# Side-chain replacements in a minibinder against a YbaB/EbfC protein

The target is a bacterial nucleoid-associated protein of the YbaB/EbfC family.

Target sequence: MFDKMKQLMELKKQADQIKRELDAITTEVSEVPGVKVVVTGSQSFRSIEIDGELLNVDNKRRLEGDLLRSVNAAIKKSQQLAAQKMKDVMPGLPGF

Starting binder sequence: SVADELIDEAYDGIGEVLADGSLNNSEKIDAVDDVLDDKQEQFIEKMREKVEAAGGPGNGLAMLAANMAILEFNLELFIIRVLDPKMLN

The predicted pose of the binder on its target:
Amino acid sequence: MFDKMKQLMELKKQADQIKRELDAITTEVSEVPGVKVVVTGSQSFRSIEIDGELLNVDNKRRLEGDLLRSVNAAIKKSQQLAAQKMKDVMPGLPGF
Amino acid sequence: SVADELIDEAYDGIGEVLADGSLNNSEKIDAVDDVLDDKQEQFIEKMREKVEAAGGPGNGLAMLAANMAILEFNLELFIIRVLDPKMLN
Repeated sequence: MFDKMKQLMELKKQADQIKRELDAITTEVSEVPGVKVVVTGSQSFRSIEIDGELLNVDNKRRLEGDLLRSVNAAIKKSQQLAAQKMKDVMPGLPGF
Repeated sequence: SVADELIDEAYDGIGEVLADGSLNNSEKIDAVDDVLDDKQEQFIEKMREKVEAAGGPGNGLAMLAANMAILEFNLELFIIRVLDPKMLN
């Protein structure tokens, strides 16, 4: 019982620490001109900034596509950061 | 939050697996995976409920928010899946 509770507490402690470290890593992704996305290593988005010159009805479909590409690029970058972190914790672990 | 509650429940379920004296280590690993899979399904269903409350899948912002929350939750479960075999050894 004590050994199993200690194992569970160590698991939770290690998982919480890794999550906090990933939360603290941020990266800025500028996949397309005029759209900037900031995301954490834990896939939490911190900001999306769009140049005001892109905000008009004539650009609606183009901006929607640019946002989609930007968000997808940010997700991929975040997953790469998380995969590298997990490799540091468990050497020899394949990527996600 | 829903995510925090489900993660707490996941740790409770893992604790029950660890306490089950009828399971060998391989069976415990499989049972822990089942606990985590169940919480993943519950979180996905909760996110689907939030999208429906926001007008359904045609609300693109609601869909994006739900998908991002699911990816973040899946990462937290993945961290546990990577670490749990070390706990059982």

All structures are computed models, and the binding outcomes are predicted from them rather than measured.

## N67K and L75F

In binder helix 3, Asn67 has no stable target contact, while Leu75 rests against target Leu22 and Ser42. Together, the replacements greatly strengthen predicted binding, and the mutant becomes the current lead. Lys67 hydrogen-bonds to target Asn72, and Phe75 extends the leucine's contacts to Gln43 and Ala82. Binder Glu72 also gains a hydrogen bond to target Ser44. The larger ring plausibly fills its site better, although the two effects are not separated.

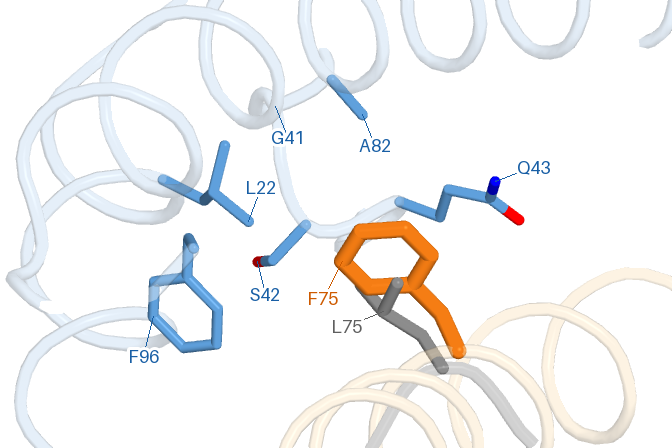
L75F beside target Leu22, Ser42, Gln43 and Ala82, with the old side chain gray, the new one orange and target residues blue. Each close-up shows one of several predicted models, with close polar atoms joined by dashes; only those that persist from model to model count as bonds in the text.

## K86M and L88I

Near the binder's C-terminus, Lys86 contacts target Met90 and Leu88 grazes target Gln7. The mutant is predicted to bind about as well as the current lead, which is retained. Met86 meets target Leu93 instead and Ile88 stays marginal, suggesting an even exchange of peripheral contacts.

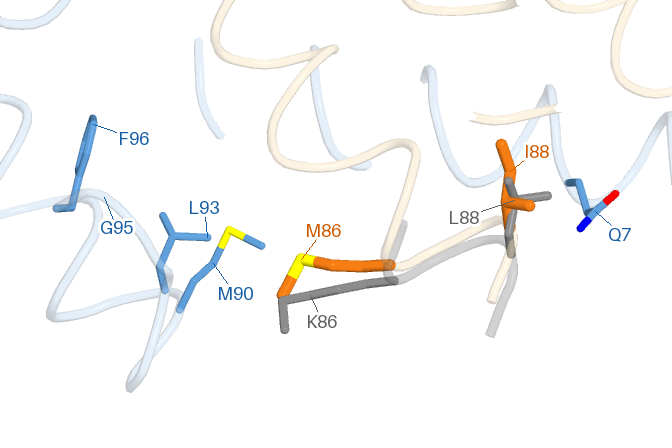
K86M and L88I with target Gln7, Met90 and Leu93.

## K67D and D84F

Binder Lys67 hydrogen-bonds to target Asn72, and Asp84 only brushes target Leu11. Under these replacements, computed affinity hardly moves, and neither is kept. Asp67 has no lasting contact, and Phe84 scarcely reaches Leu11. The hydrogen bond appears dispensable, unless the second replacement offsets its loss.

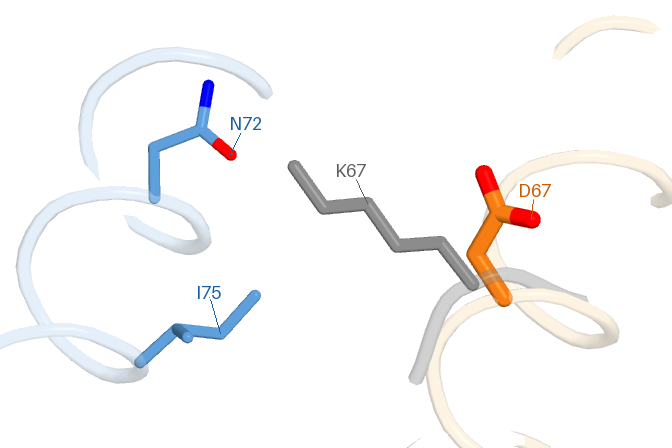
K67D with target Asn72 and Ile75.

## F75I and D84N

Binder Phe75 lies among target Leu22, Ser42, Gln43 and Ala82, while Asp84 skims target Leu11. This pair weakens predicted binding and is dropped. Asn84 settles against Leu11, but Ile75 loses Leu22 and Ala82. The shorter, branched side chain probably cannot span the site as the ring does.

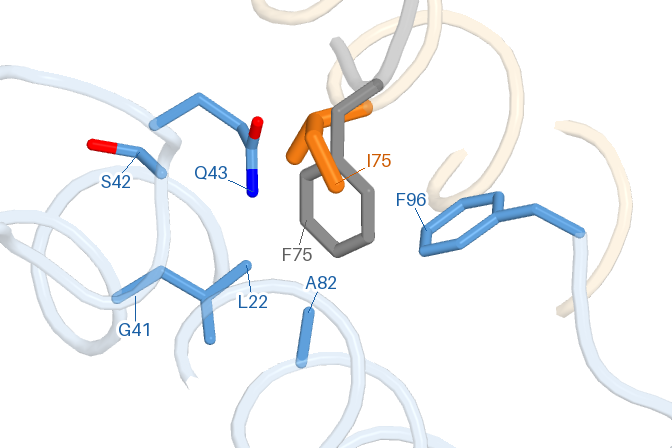
F75I with target Leu22, Ser42, Gln43 and Ala82.

## G60R and L64I

Early in binder helix 3, Gly60 has no persistent contact and Leu64 touches target Leu68 and Val71. The mutant is predicted to bind better than the current lead and takes its place. Arg60 lies along target Arg61 and Glu64, and Ile64 contacts target Leu67 and Leu68. The added surface and nearby acid may outweigh repulsion between the arginines, though the altered packing at position 64 could also contribute.

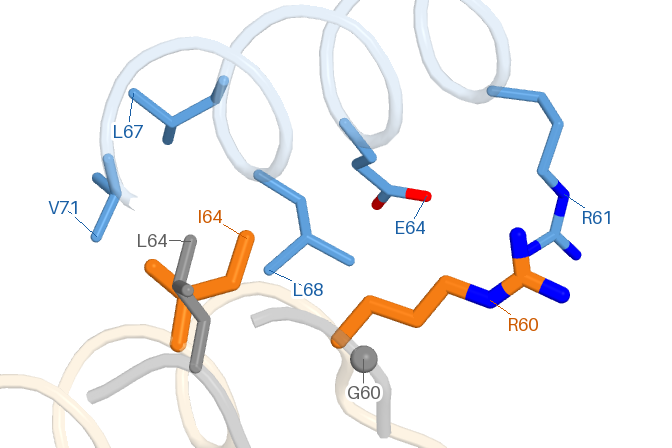
G60R and L64I with target Arg61, Glu64, Leu67 and Leu68.

## M68I and F75L

Binder Met68 sits against target Phe45 and Val71, and Phe75 reaches from target Leu22 to Ala82. With both replaced, modeled affinity falls sharply, so the current lead stands. Ile68 keeps both partners, but Leu75 gives up target Gln43 and Ala82, and binder Glu72 loses its hydrogen bond to target Ser44. These contacts appeared when the ring was introduced, suggesting that it supports them, although Ile68 may share the cost.

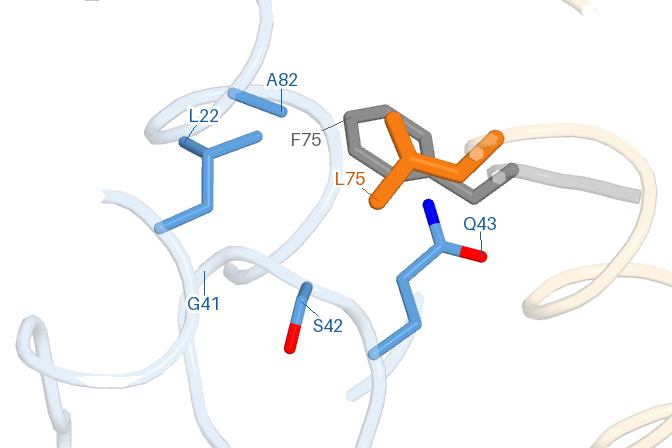
F75L with target Leu22, Ser42, Gln43 and Ala82.

## A19S and I44Q

Ala19 in binder helix 1 grazes target Lys4, and Ile44 in helix 2 makes no regular target contact. The replacements leave predicted binding essentially as is and are not carried forward. Neither new residue engages the target steadily, which likely explains the indifference.

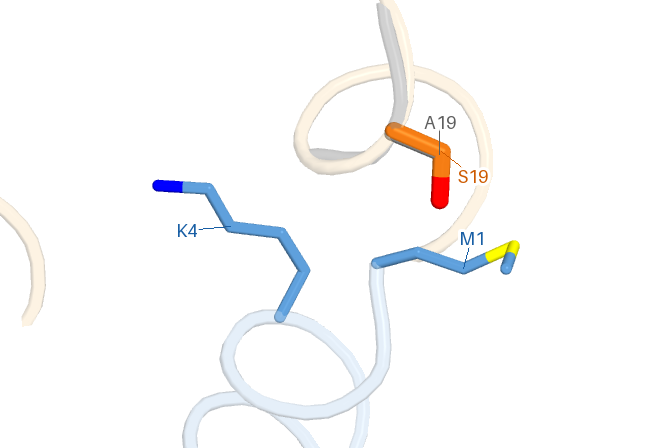
A19S with target Met1 and Lys4.

## R60K and F75K

Binder Arg60 contacts target Arg61 and Glu64, while Phe75 occupies the site beside target Leu22. Versus the current lead, the mutant is expected to bind far worse, and it is set aside. The model cannot place it reliably, so its contacts are unknown. Position 60 keeps its charge, making a charged lysine in the ring's partly nonpolar site the likelier cause.

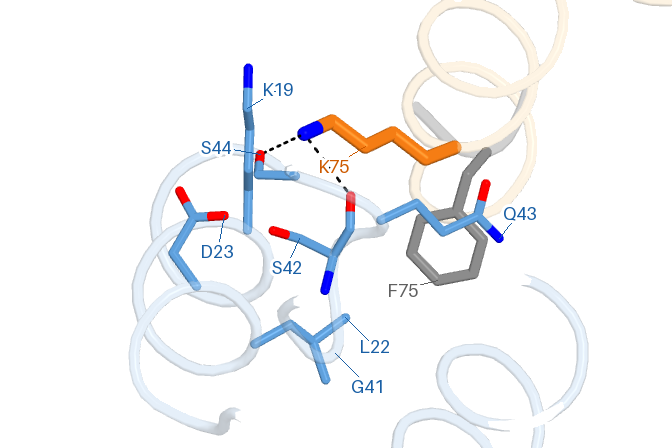
F75K with target Lys19, Leu22, Ser42 and Gln43.

## L61V and E76A

Binder Leu61 and Glu76 touch target Glu64 and Lys19, respectively. Predicted affinity stays about level under these replacements, and the current lead is unchanged. Val61 only just reaches Glu64 and Ala76 disengages, while binder Ile64 adds target Val71. The diminished contacts seem to contribute little.

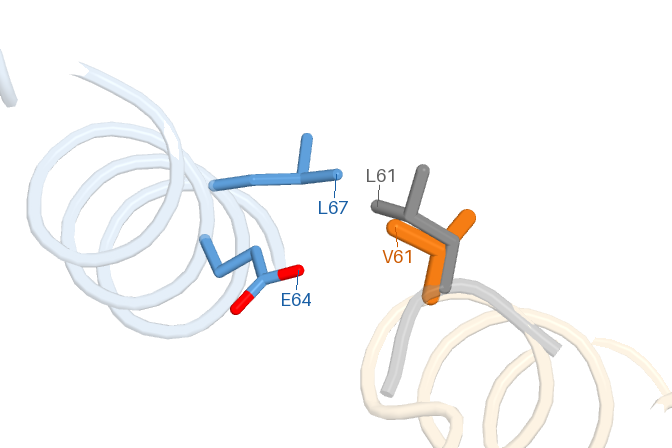
L61V with target Glu64 and Leu67.

## Y11E and F75S

Tyr11 in binder helix 1 covers target Leu8, Leu11 and Lys12, and Phe75 bridges target Leu22 and Ala82. Replacing both severely weakens predicted binding, and the mutant is discarded. No dependable binding geometry emerges. Exchanging two aromatic rings for smaller polar groups presumably removes much hydrophobic packing, but the loss cannot be apportioned.

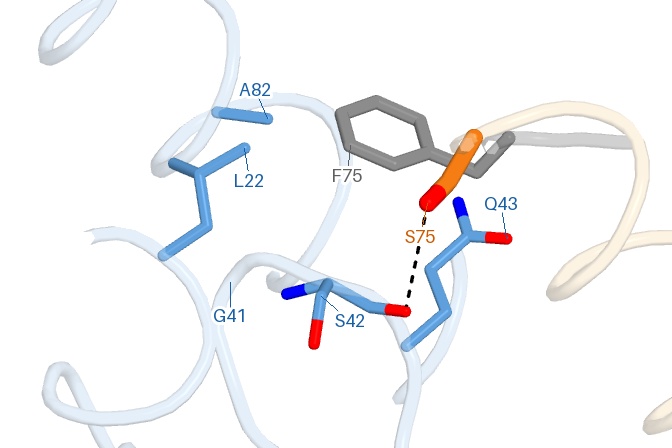
F75S with target Leu22, Ser42, Gln43 and Ala82.

## F78W and I79K

Binder Phe78 lightly touches target Met86, whereas Ile79 nestles against target Ala15, Ile18 and Lys19. The mutant is predicted to bind much worse than the current lead and is not adopted. Its position on the target is uncertain. Lys79 would bring a charge onto a nonpolar patch beside another lysine, a plausible penalty, though the bulkier Trp78 is not excluded.

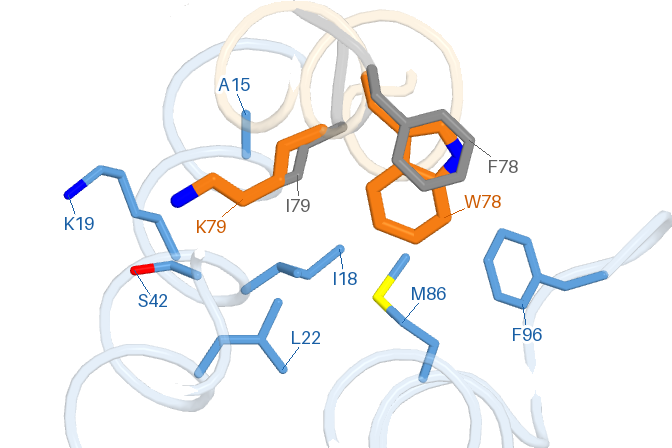
F78W and I79K, laid onto the current lead's pose, with target Ala15, Ile18, Lys19 and Met86.

## R60G and M68I

Binder Arg60 meets target Arg61 and Glu64, and Met68 meets target Phe45 and Val71. Under this pair, computed affinity declines, and the current lead remains. Gly60 has only a backbone hydrogen bond to Glu64, while Ile68 retains the methionine's partners. Lost arginine packing, a poorer fit of the less flexible isoleucine, or both may be responsible.

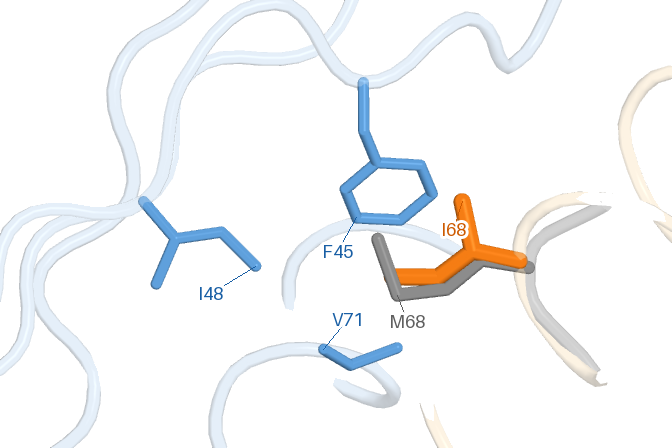
M68I with target Phe45, Ile48 and Val71.

## L71T and D84F

Binder Leu71 rests on target Ile75, and Asp84 brushes target Leu11. The replacements strengthen predicted binding, and both pass into the current lead. Thr71 keeps Ile75 and adds target Gln43, while Phe84 remains marginal. Binder Leu18 also gains target Gln7. Since D84F brings no net gain alongside K67D, the small polar threonine may be what helps, perhaps by suiting the glutamine, but it is not tested alone.

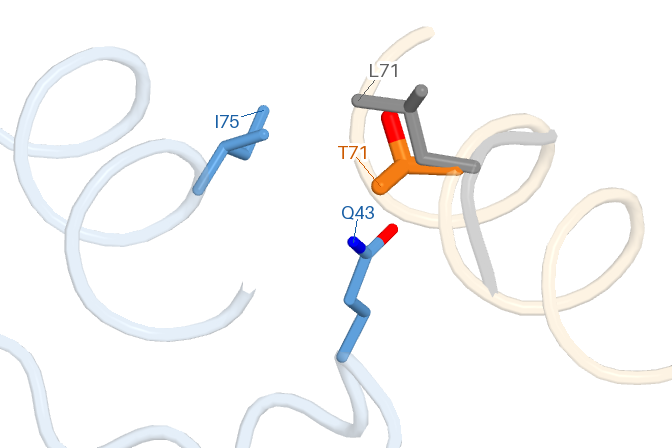
L71T with target Gln43 and Ile75.

## L18N and F78W

Leu18 in binder helix 1 contacts target Lys4, Gln7 and Leu8, and Phe78 now lies against target Phe96. Versus the current lead, the mutant is modeled to bind about equally well and is not retained. Asn18 trades packing for a hydrogen bond to Gln7, and Trp78 spreads over target Met86, Leu93 and Phe96. Broader contact there may balance reduced packing along helix 1.

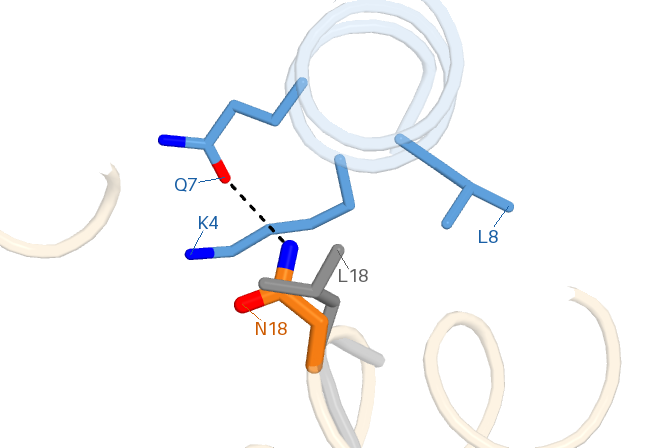
L18N with target Lys4, Gln7 and Leu8.

## M68W and E76T

Binder Met68 fits among target Phe45, Ile48 and Val71, and Glu76 touches target Lys19. Predicted affinity drops steeply under these replacements, and neither is kept. Trp68 loses Val71, while Thr76 still reaches Lys19. These modest contact changes do not explain so large a loss. Because position 76 appears to tolerate alanine, an oversized, rigid indole at 68 is the likelier cause.

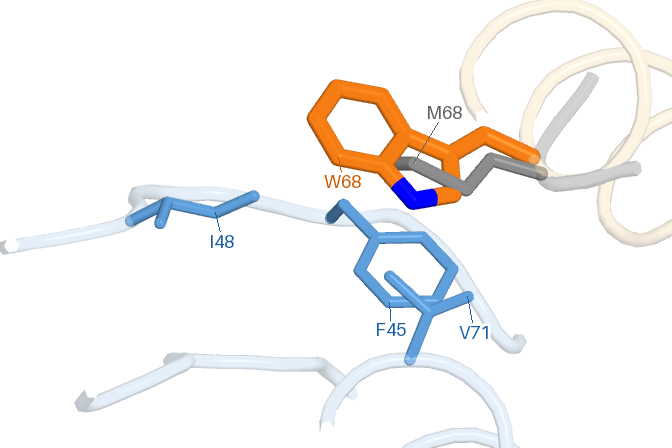
M68W with target Phe45, Ile48 and Val71.

## K67G and L83F

Binder Lys67 hydrogen-bonds to target Asn72, and Leu83 is surrounded by target Leu11, Gln14, Ala15, Ile18 and Met90. The pair weakens predicted binding and is not taken forward. Gly67 loses the bond, and Phe83 loses Leu11 and Ala15, although binder Phe84 now meets Leu11. The ring may fit this site less closely than leucine, and glycine may also destabilize the helix.

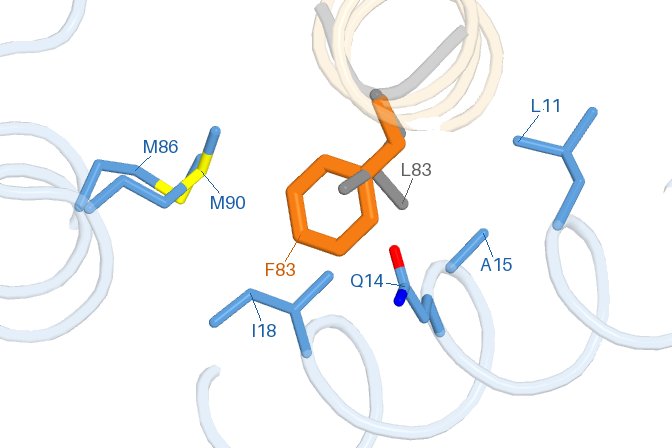
L83F with target Leu11, Gln14, Ala15, Ile18 and Met90.

## The design with G60R, L64I, N67K, L71T, L75F and D84F

The best design overall carries these six replacements, all in helix 3. Its interface is modeled with confidence, and it is predicted to bind far better than the starting binder.

Final sequence: SVADELIDEAYDGIGEVLADGSLNNSEKIDAVDDVLDDKQEQFIEKMREKVEAAGGPGNRLAMIAAKMAITEFNFELFIIRVLFPKMLN

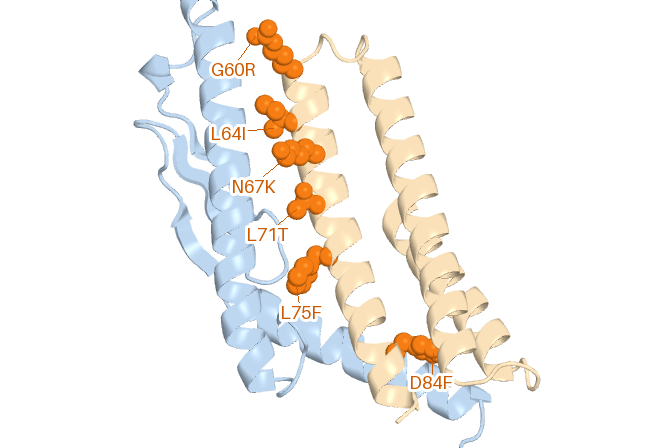
The whole final complex, with the target pale blue, the binder pale orange and side chains that differ from the start as orange spheres.

## What the predictions favor

The predictions favor a largely hydrophobic face on binder helix 3, with each side chain matched to its site in shape. Because the replacements come in pairs, individual preferences are inferred. The clearest is phenylalanine at 75, spanning target Leu22, Ser42, Gln43 and Ala82. Flexible methionine suits position 68, against target Phe45, Ile48 and Val71, while aliphatic Ile79 and Leu83 suit the target helix around Ala15 and Ile18.

Binder Tyr11 and Ile14 add nonpolar contact with target Leu8 and Leu11. The favored design also combines Ile64 with Arg60, which forms a salt bridge to target Glu64 in the final model, and places the small polar Thr71 beside target Gln43. Binder positions 19, 44, 61, 76, 86 and 88 appear more permissive.

The predictions argue against smaller or charged residues at binder position 75, and more tentatively against charge at 11 or 79, bulky rings at 68 or 83, isoleucine at 68, and glycine at 60 or 67.